Learning a protein surface one substitution at a time: a minibinder against Spore-associated protein A

The surface our binder covers is mostly a patch of neighboring strands, greasy and aromatic in the middle, with charged residues around it and a loop rich in aromatics at one side. It belongs to Spore-associated protein A from Actinomycetes, and the sequence used may be one domain of that protein. The binder is a minibinder of 85 residues.

Target sequence: MIDSAALTAGGTRRGRVYLLYNAGNGYNCVVTLKDTDVGRATTVSAYLEVQGKARSIDSGAFEYYAGPVRASAAGACVKWGGAVAGASYGSPFEHCG

Starting design: MSLKEILKELKSEDNKKYSIARSAFIAFLIKYGFESPKEIYKEHFKNKSIKERKKKLEEAFKKNGIDFNFSDKEVEEVFKIIEKR

In silico complex, binder last:
Amino acid sequence: MIDSAALTAGGTRRGRVYLLYNAGNGYNCVVTLKDTDVGRATTVSAYLEVQGKARSIDSGAFEYYAGPVRASAAGACVKWGGAVAGASYGSPFEHCG
Amino acid sequence: MSLKEILKELKSEDNKKYSIARSAFIAFLIKYGFESPKEIYKEHFKNKSIKERKKKLEEAFKKNGIDFNFSDKEVEEVFKIIEKR
């Protein structure tokens, strides 16, 4: 399963954050891709939180993307999200299963 | 939204310079079980010719339902992005 959200500020899409799932190994993964300032180091972040566990975060001044942030979440809900240049998305706990 | 739909969306973005590389990056992470780009590069691509890298990228796309032939320039851009973050 794959989910995503646009990271928009002021009517401009600054990037997109993706939640990826691999049925072969049961891992979830979050990656944030930049759509502005691509190739220039600017702040971008991705996070993944498995319910009942500490949130994993990758954040920094990166040229292209943040992540992958990965975790196994079998039988648990996840919260995921990311940010680019003042635009952010954060999910509720979802994809429980 | 399926991976195929996401890869098509990335390929159709106005930032076309990076769209193919970004699509390849997503297919790459899925193929190699979401390992870090550094470990994927080290284990599967370091010391491989551009022809070998191209074939592996095309296989990753094909596994996700996308037939695409990479140019040498496109392959180089994929690995530039993977290595730099």

Every structure and every verdict you will hear about was computed, not measured at the bench.

In the starting model, the binder's F34 sat in the middle of the greasy patch, against the target's L20, Y21, N22, Y27, N28, C29 and R70. The binder's F25 lay against the target's V31, L33 and Y65, while its L3 and I6 covered the target's I2. Around them were charge pairs: binder E9 and E13 with target R13, binder R22 with target D35, and binder R85 with target D58. This was our first parent sequence.

Trial 1 combined I6->F, E9->Y, G33->L and F34->V. The variant was a poorer predicted binder, and the parent sequence stayed. The model gave no trustworthy placement for the new side chains, so we knew only what was at stake: the contacts of I6 and F34, the charge pairs of E9 with target R13 and R16, and a hydrogen bond from the backbone of G33 to target R70. One possible reason is that valine is much smaller than phenylalanine and fills less of the central patch, but four changes came together.

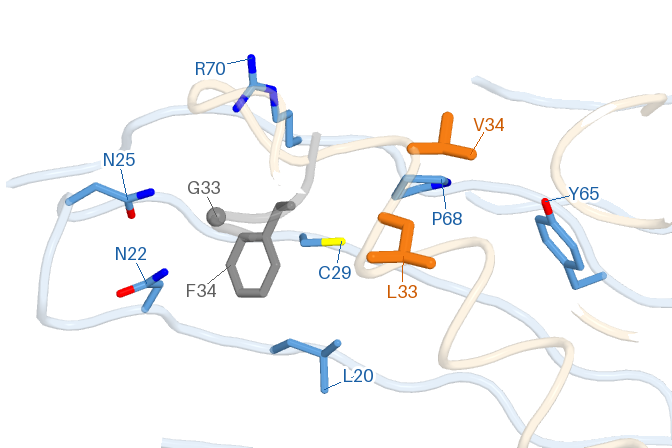
Close-up of F34->V and G33->L laid onto the earlier design's pose, with the old side chains gray, the new ones orange and the target's L20, N22, N25, C29, Y65, P68 and R70 blue. Only one of the repeated predictions is pictured each time, with dashes for its possible hydrogen bonds; a bond that most other predictions lack is treated as absent in the text.

Trial 2 made one substitution, E9->Q, on the first helix. Predicted affinity was essentially unchanged, and the parent sequence was kept. The glutamate had paired with target R13 and R16; the glutamine only brushed target S4 and R16. Glutamine carries no charge, so the salt bridges went, yet the model seemed not to depend on them.

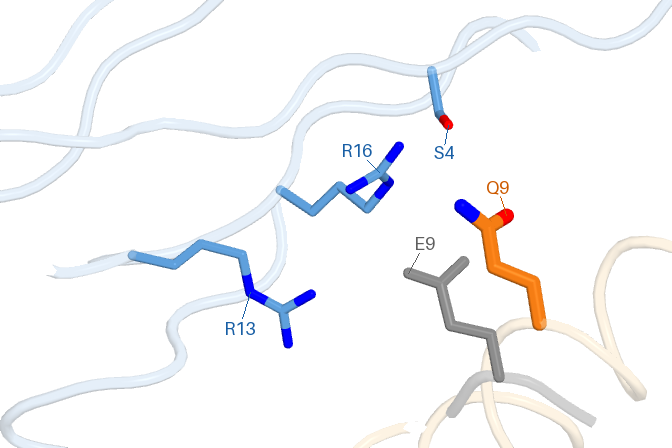
Close-up of E9->Q with the target's S4, R13 and R16.

Trial 3 brought Y18->W, F34->W, P37->D and I81->L. This variant was less likely to bind, by the model, and it was set aside. Again the new side chains had no reliable placement. In the parent sequence, Y18 had touched target V38 and Y64, P37 had lain against target Y65 and P68, and I81 against target Y64 and Y65. Aspartate is charged and so probably a poor replacement for proline beside those greasy residues, though the trial cannot separate the four effects.

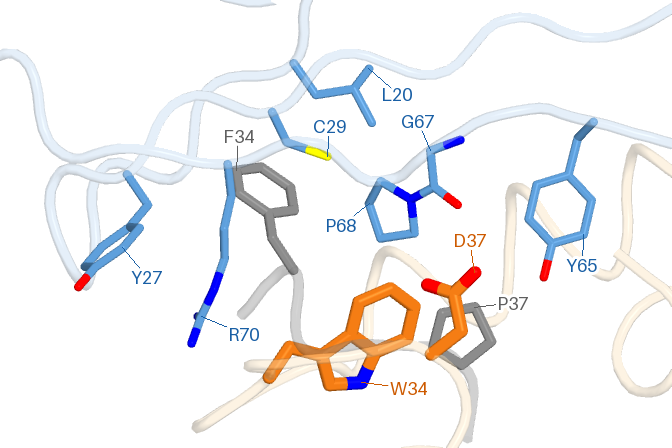
Close-up of F34->W and P37->D laid onto the earlier design's pose, with the target's L20, Y27, C29, Y65, G67, P68 and R70.

Trial 4 changed the very first residue, M1->Q. Predicted affinity was higher, and this variant became the parent sequence. M1 had made only slight contact with target I2 and S4, whereas Q1 formed a hydrogen bond with target S4. Binder E9 lost its salt bridge with target R16 along the way. The likely reason for the gain is that a polar glutamine can bond with serine in a way methionine cannot.

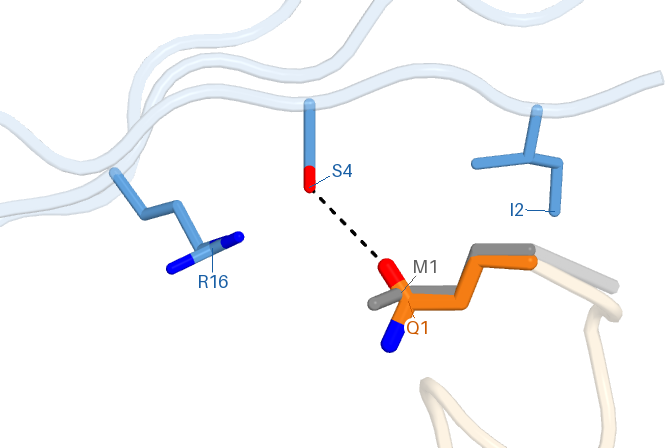
Close-up of M1->Q with the target's I2, S4 and R16.

Trial 5 joined I6->L, Y18->R, F28->I and I30->L. The combination was a better predicted binder and became the new parent sequence. L6 kept the old contacts with target I2 and Y18, I28 touched nothing on the target, just as F28 had not, and L30 still made only light contact. The clearest change was at position 18, where the tyrosine's contacts with target V38 and Y64 gave way to a salt bridge between R18 and target D35. Opposite charges attract, which may have helped, but no variant here isolates that substitution.

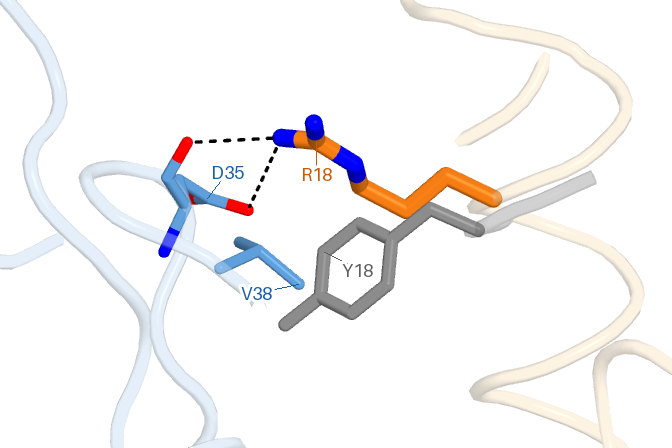
Close-up of Y18->R, with the old binder laid onto the new pose and the target's D35 and V38 shown.

Trial 6 tested F25->I, L30->F, F34->E and K84->I. Predicted affinity fell a long way, and the parent sequence stood. I25 lost the contacts F25 had made with target V31, L33 and Y65. E34 kept only a hydrogen bond from its backbone to target R70, while F30 still touched lightly and I84 still lay against target Y64. A charged glutamate probably sits badly in a patch that had held a phenylalanine, though the loss at position 25 may have counted too.

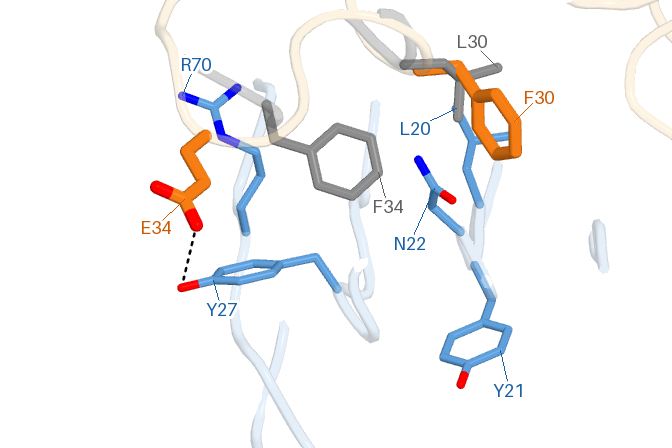
Close-up of F34->E and L30->F, with the old binder laid onto the new pose and the target's L20, Y21, N22, Y27 and R70 shown.

Trial 7 was a single substitution on the first helix, L6->F. It was computed to be unfavorable, and the parent sequence remained. F6 still lay against target Y18 but no longer against target I2, and binder Q1 lost its contact with I2 as well. Phenylalanine is bulkier than leucine and may simply fit less well here.

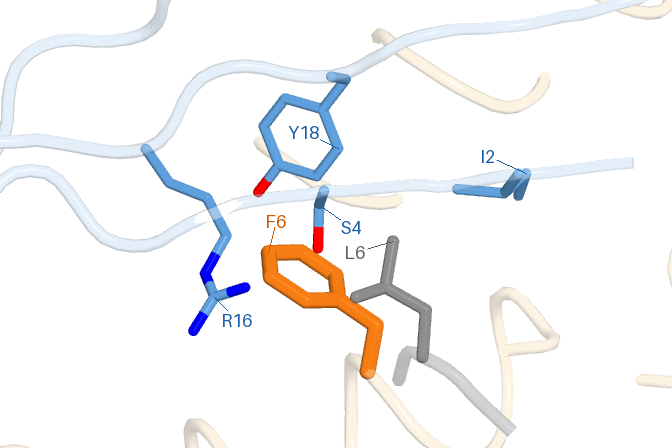
Close-up of L6->F with the target's I2, S4, R16 and Y18.

Trial 8 put together R22->N, I26->M, K84->R and R85->M. The result was a much poorer predicted binder, and it was dropped. M26 kept its neighbors, and N22 kept target L33 but lost the salt bridge with D35. At the end of the chain, R84 took up a salt bridge with target D58 that R85 had held, while M85 found no lasting contact. Methionine has no charge to offer D58; even so, with R84 filling in, the contacts do not fully explain so large a drop.

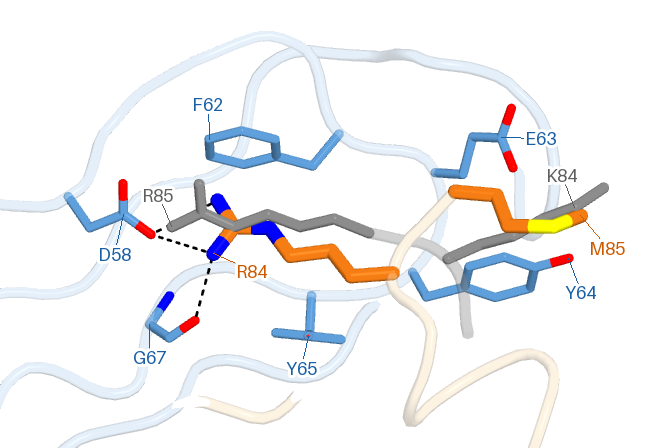
Close-up of K84->R and R85->M with the target's D58, F62, E63, Y64, Y65 and G67.

Trial 9 carried R18->D, F25->L, I82->F and R85->F. By the model it was far less likely to bind, and the parent sequence was retained. D18, F82 and F85 had no steady contact with the target, and L25 only grazed target L33. Both lost arginines had paired with target aspartates, so removing their positive charge likely hurt, in shares we cannot assign.

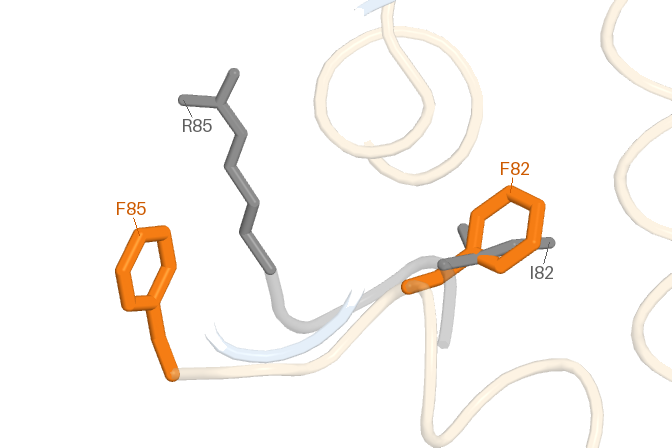
Close-up of R85->F and I82->F, with the old binder laid onto the new pose and no target residue close enough to be drawn.

Trial 10 made the substitutions S12->N, K16->R, R22->G and S36->K. Predicted affinity rose, and the variant became the parent sequence. G22 gave up the salt bridge with target D35 and most of the contact with L33, while binder R18 still held D35. Positions 12 and 16 touched nothing before or after, and position 36 only skimmed target P68. Binder L29 gained contact with target V31, but L6 and Q1 lost theirs with I2. These contacts do not explain the improvement.

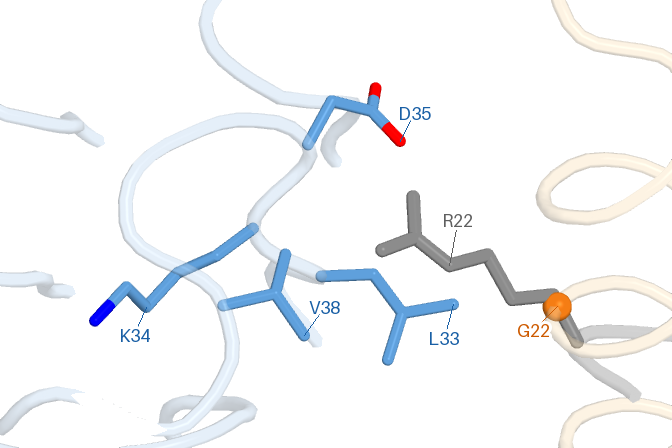
Close-up of R22->G with the target's L33, K34, D35 and V38.

Trial 11 was S2->T, near the start of the chain. The model saw no real difference, and the parent sequence stayed. Both side chains are small and polar, and both made only faint contact with target I2.

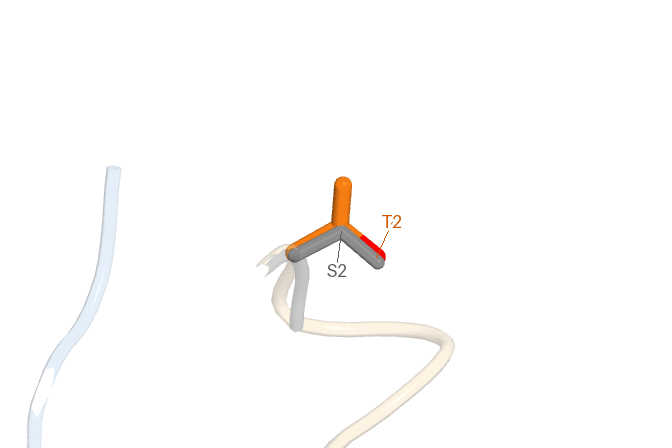
Close-up of S2->T, with no target residue close enough to be drawn.

Trial 12 grouped E13->P, R18->N, F34->Y and K84->E. Predicted affinity was far lower, and the parent sequence was kept. Y34 held all of F34's contacts and added hydrogen bonds to the backbone of target Y21 and N22, so the visible losses lay elsewhere. P13 lost the salt bridge with target R13, N18 lost the one with D35, and E84 put a negative charge close to target E63. The lost or mismatched charges are the likelier cause, but the tyrosine is not cleared.

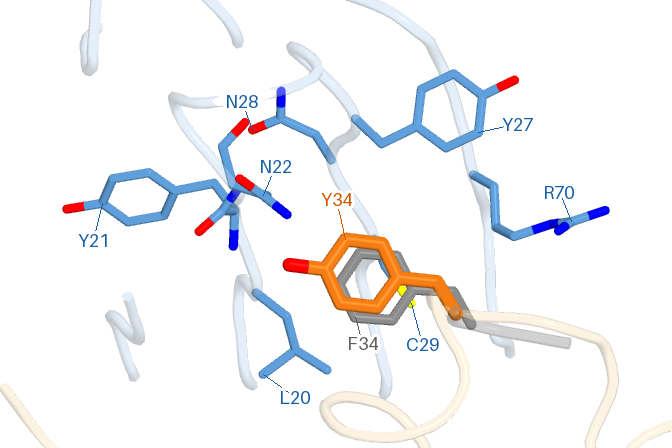
Close-up of F34->Y with the target's L20, Y21, N22, Y27, N28, C29 and R70.

Trial 13 reversed a charge on the first helix with K8->E. Predicted affinity held level, and the parent sequence went on unchanged. Neither side chain had a steady contact with the target, which fits the quiet result.

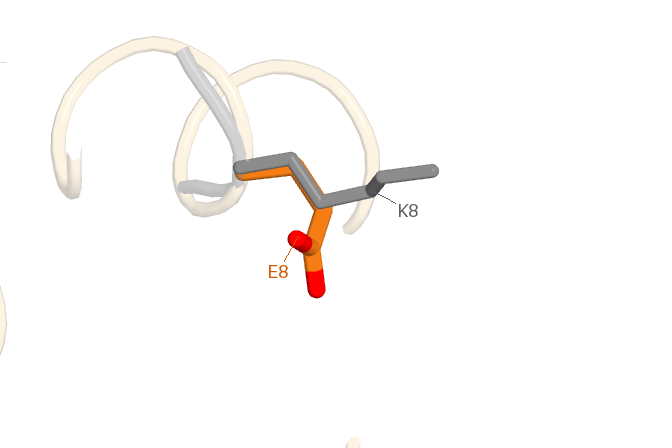
Close-up of K8->E, with no target residue close enough to be drawn.

Trial 14 tried H44->K, on the third helix. It came out as an equal, by the model, and the parent sequence was retained. This position also lay away from the target, before and after.

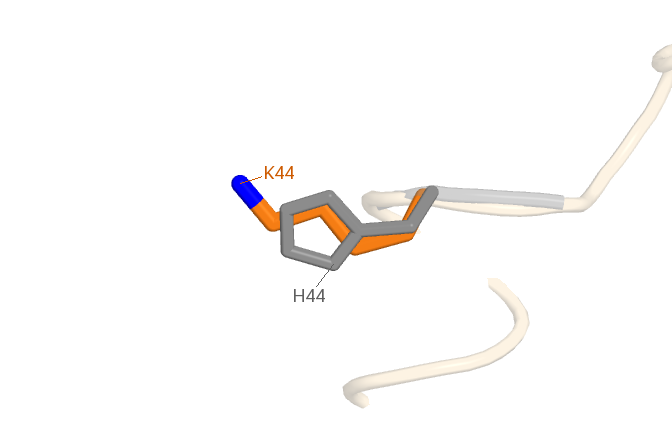
Close-up of H44->K, with no target residue close enough to be drawn.

Trial 15 combined E13->K, R18->K, I26->V and R85->T. It was a poorer predicted binder, and the parent sequence stood. V26 kept its contacts with target Y18 and L20. K18 kept a hydrogen bond to the backbone of target D35 but not the salt bridge, K13 lost its pairing with target R13, and T85 merely touched Y65. Threonine is short and uncharged, so it could not replace the arginine's pairing with D58; that is one likely contributor among several.

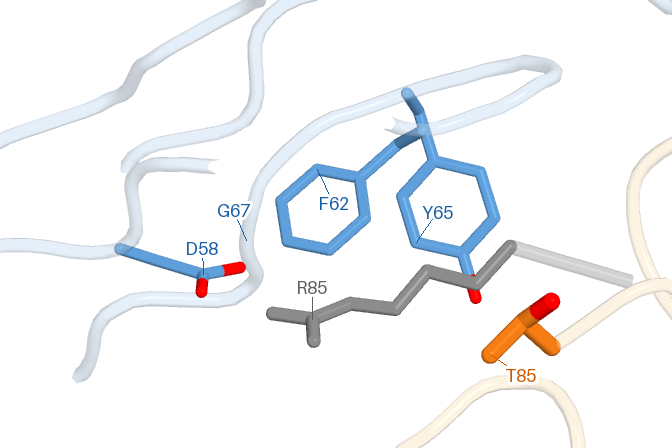
Close-up of R85->T with the target's D58, F62, Y65 and G67.

Trial 16 changed only the central residue, F34->L. Predicted affinity was lower, and the parent sequence remained. L34 kept most of the contacts but no longer lay against target R70, and binder R18 lost its salt bridge with D35. Leucine is smaller and lacks an aromatic ring, which probably makes it a weaker filler for this patch.

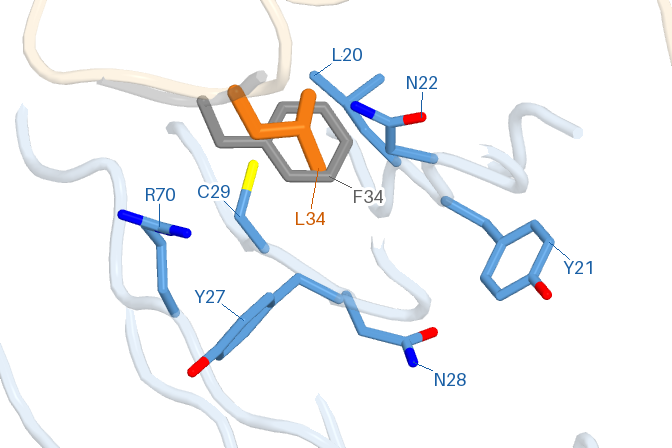
Close-up of F34->L with the target's L20, Y21, N22, Y27, N28, C29 and R70.

Trial 17 introduced L3->R, F25->L, L29->F and L30->K. This was computed to be strongly unfavorable, and the parent sequence held. R3 lost target I2, K30 lost its light contacts, and L25 kept target Y65 but not L33. F29 kept its contacts and added target P68. Charged side chains probably suit these greasy spots poorly, though the four effects cannot be separated.

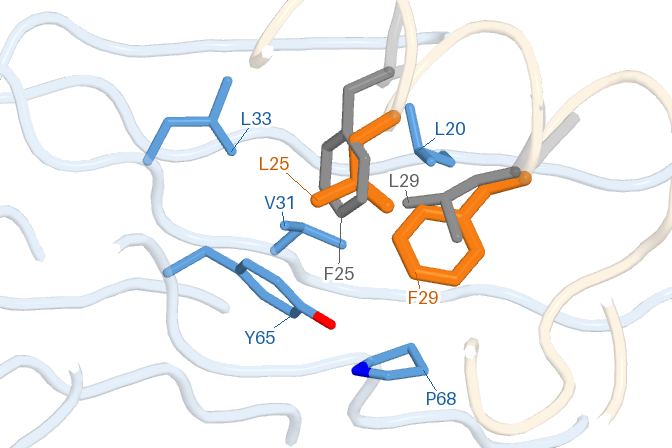
Close-up of L29->F and F25->L with the target's L20, V31, L33, Y65 and P68.

The best design overall was therefore the parent sequence set in trial 10, which carries the substitutions of trials 4, 5 and 10. It is a far better predicted binder than the starting design.

Final design: QSLKELLKELKNEDNRKRSIAGSAFIAILLKYGFEKPKEIYKEHFKNKSIKERKKKLEEAFKKNGIDFNFSDKEVEEVFKIIEKR

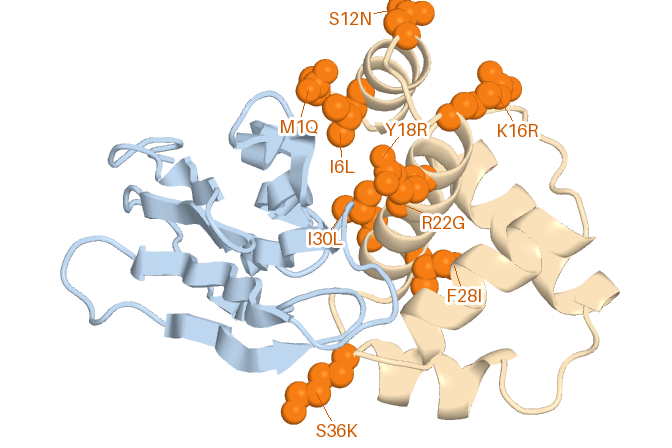
The whole final complex, with the target pale blue, the binder pale orange and the side chains that differ from the start as orange spheres.

So what does this target want from a binder? The predictions favor an aromatic side chain at position 34, over the central patch. Leucine alone was worse there, and valine, tryptophan, glutamate and tyrosine all appeared only in losing combinations. On the first helix, they favor leucine over phenylalanine at position 6, and a greasy residue at position 3. Phenylalanine at position 25 looks worth keeping, since every combination that replaced it lost, but it was never tested alone. Along the edge, the model favors positive charge facing the target's acidic residues: arginine at 18 near D35 and at 85 near D58, with glutamate at 13 facing R13. That advice also rests on mixed trials. Not every salt bridge matters, because E9 could lose its charge without cost and R22 was given up in a winning combination. A polar glutamine at position 1 is the one gain tied to a single substitution. What the predictions warn against is charge in the greasy center and negative charge beside the target's D35 or E63.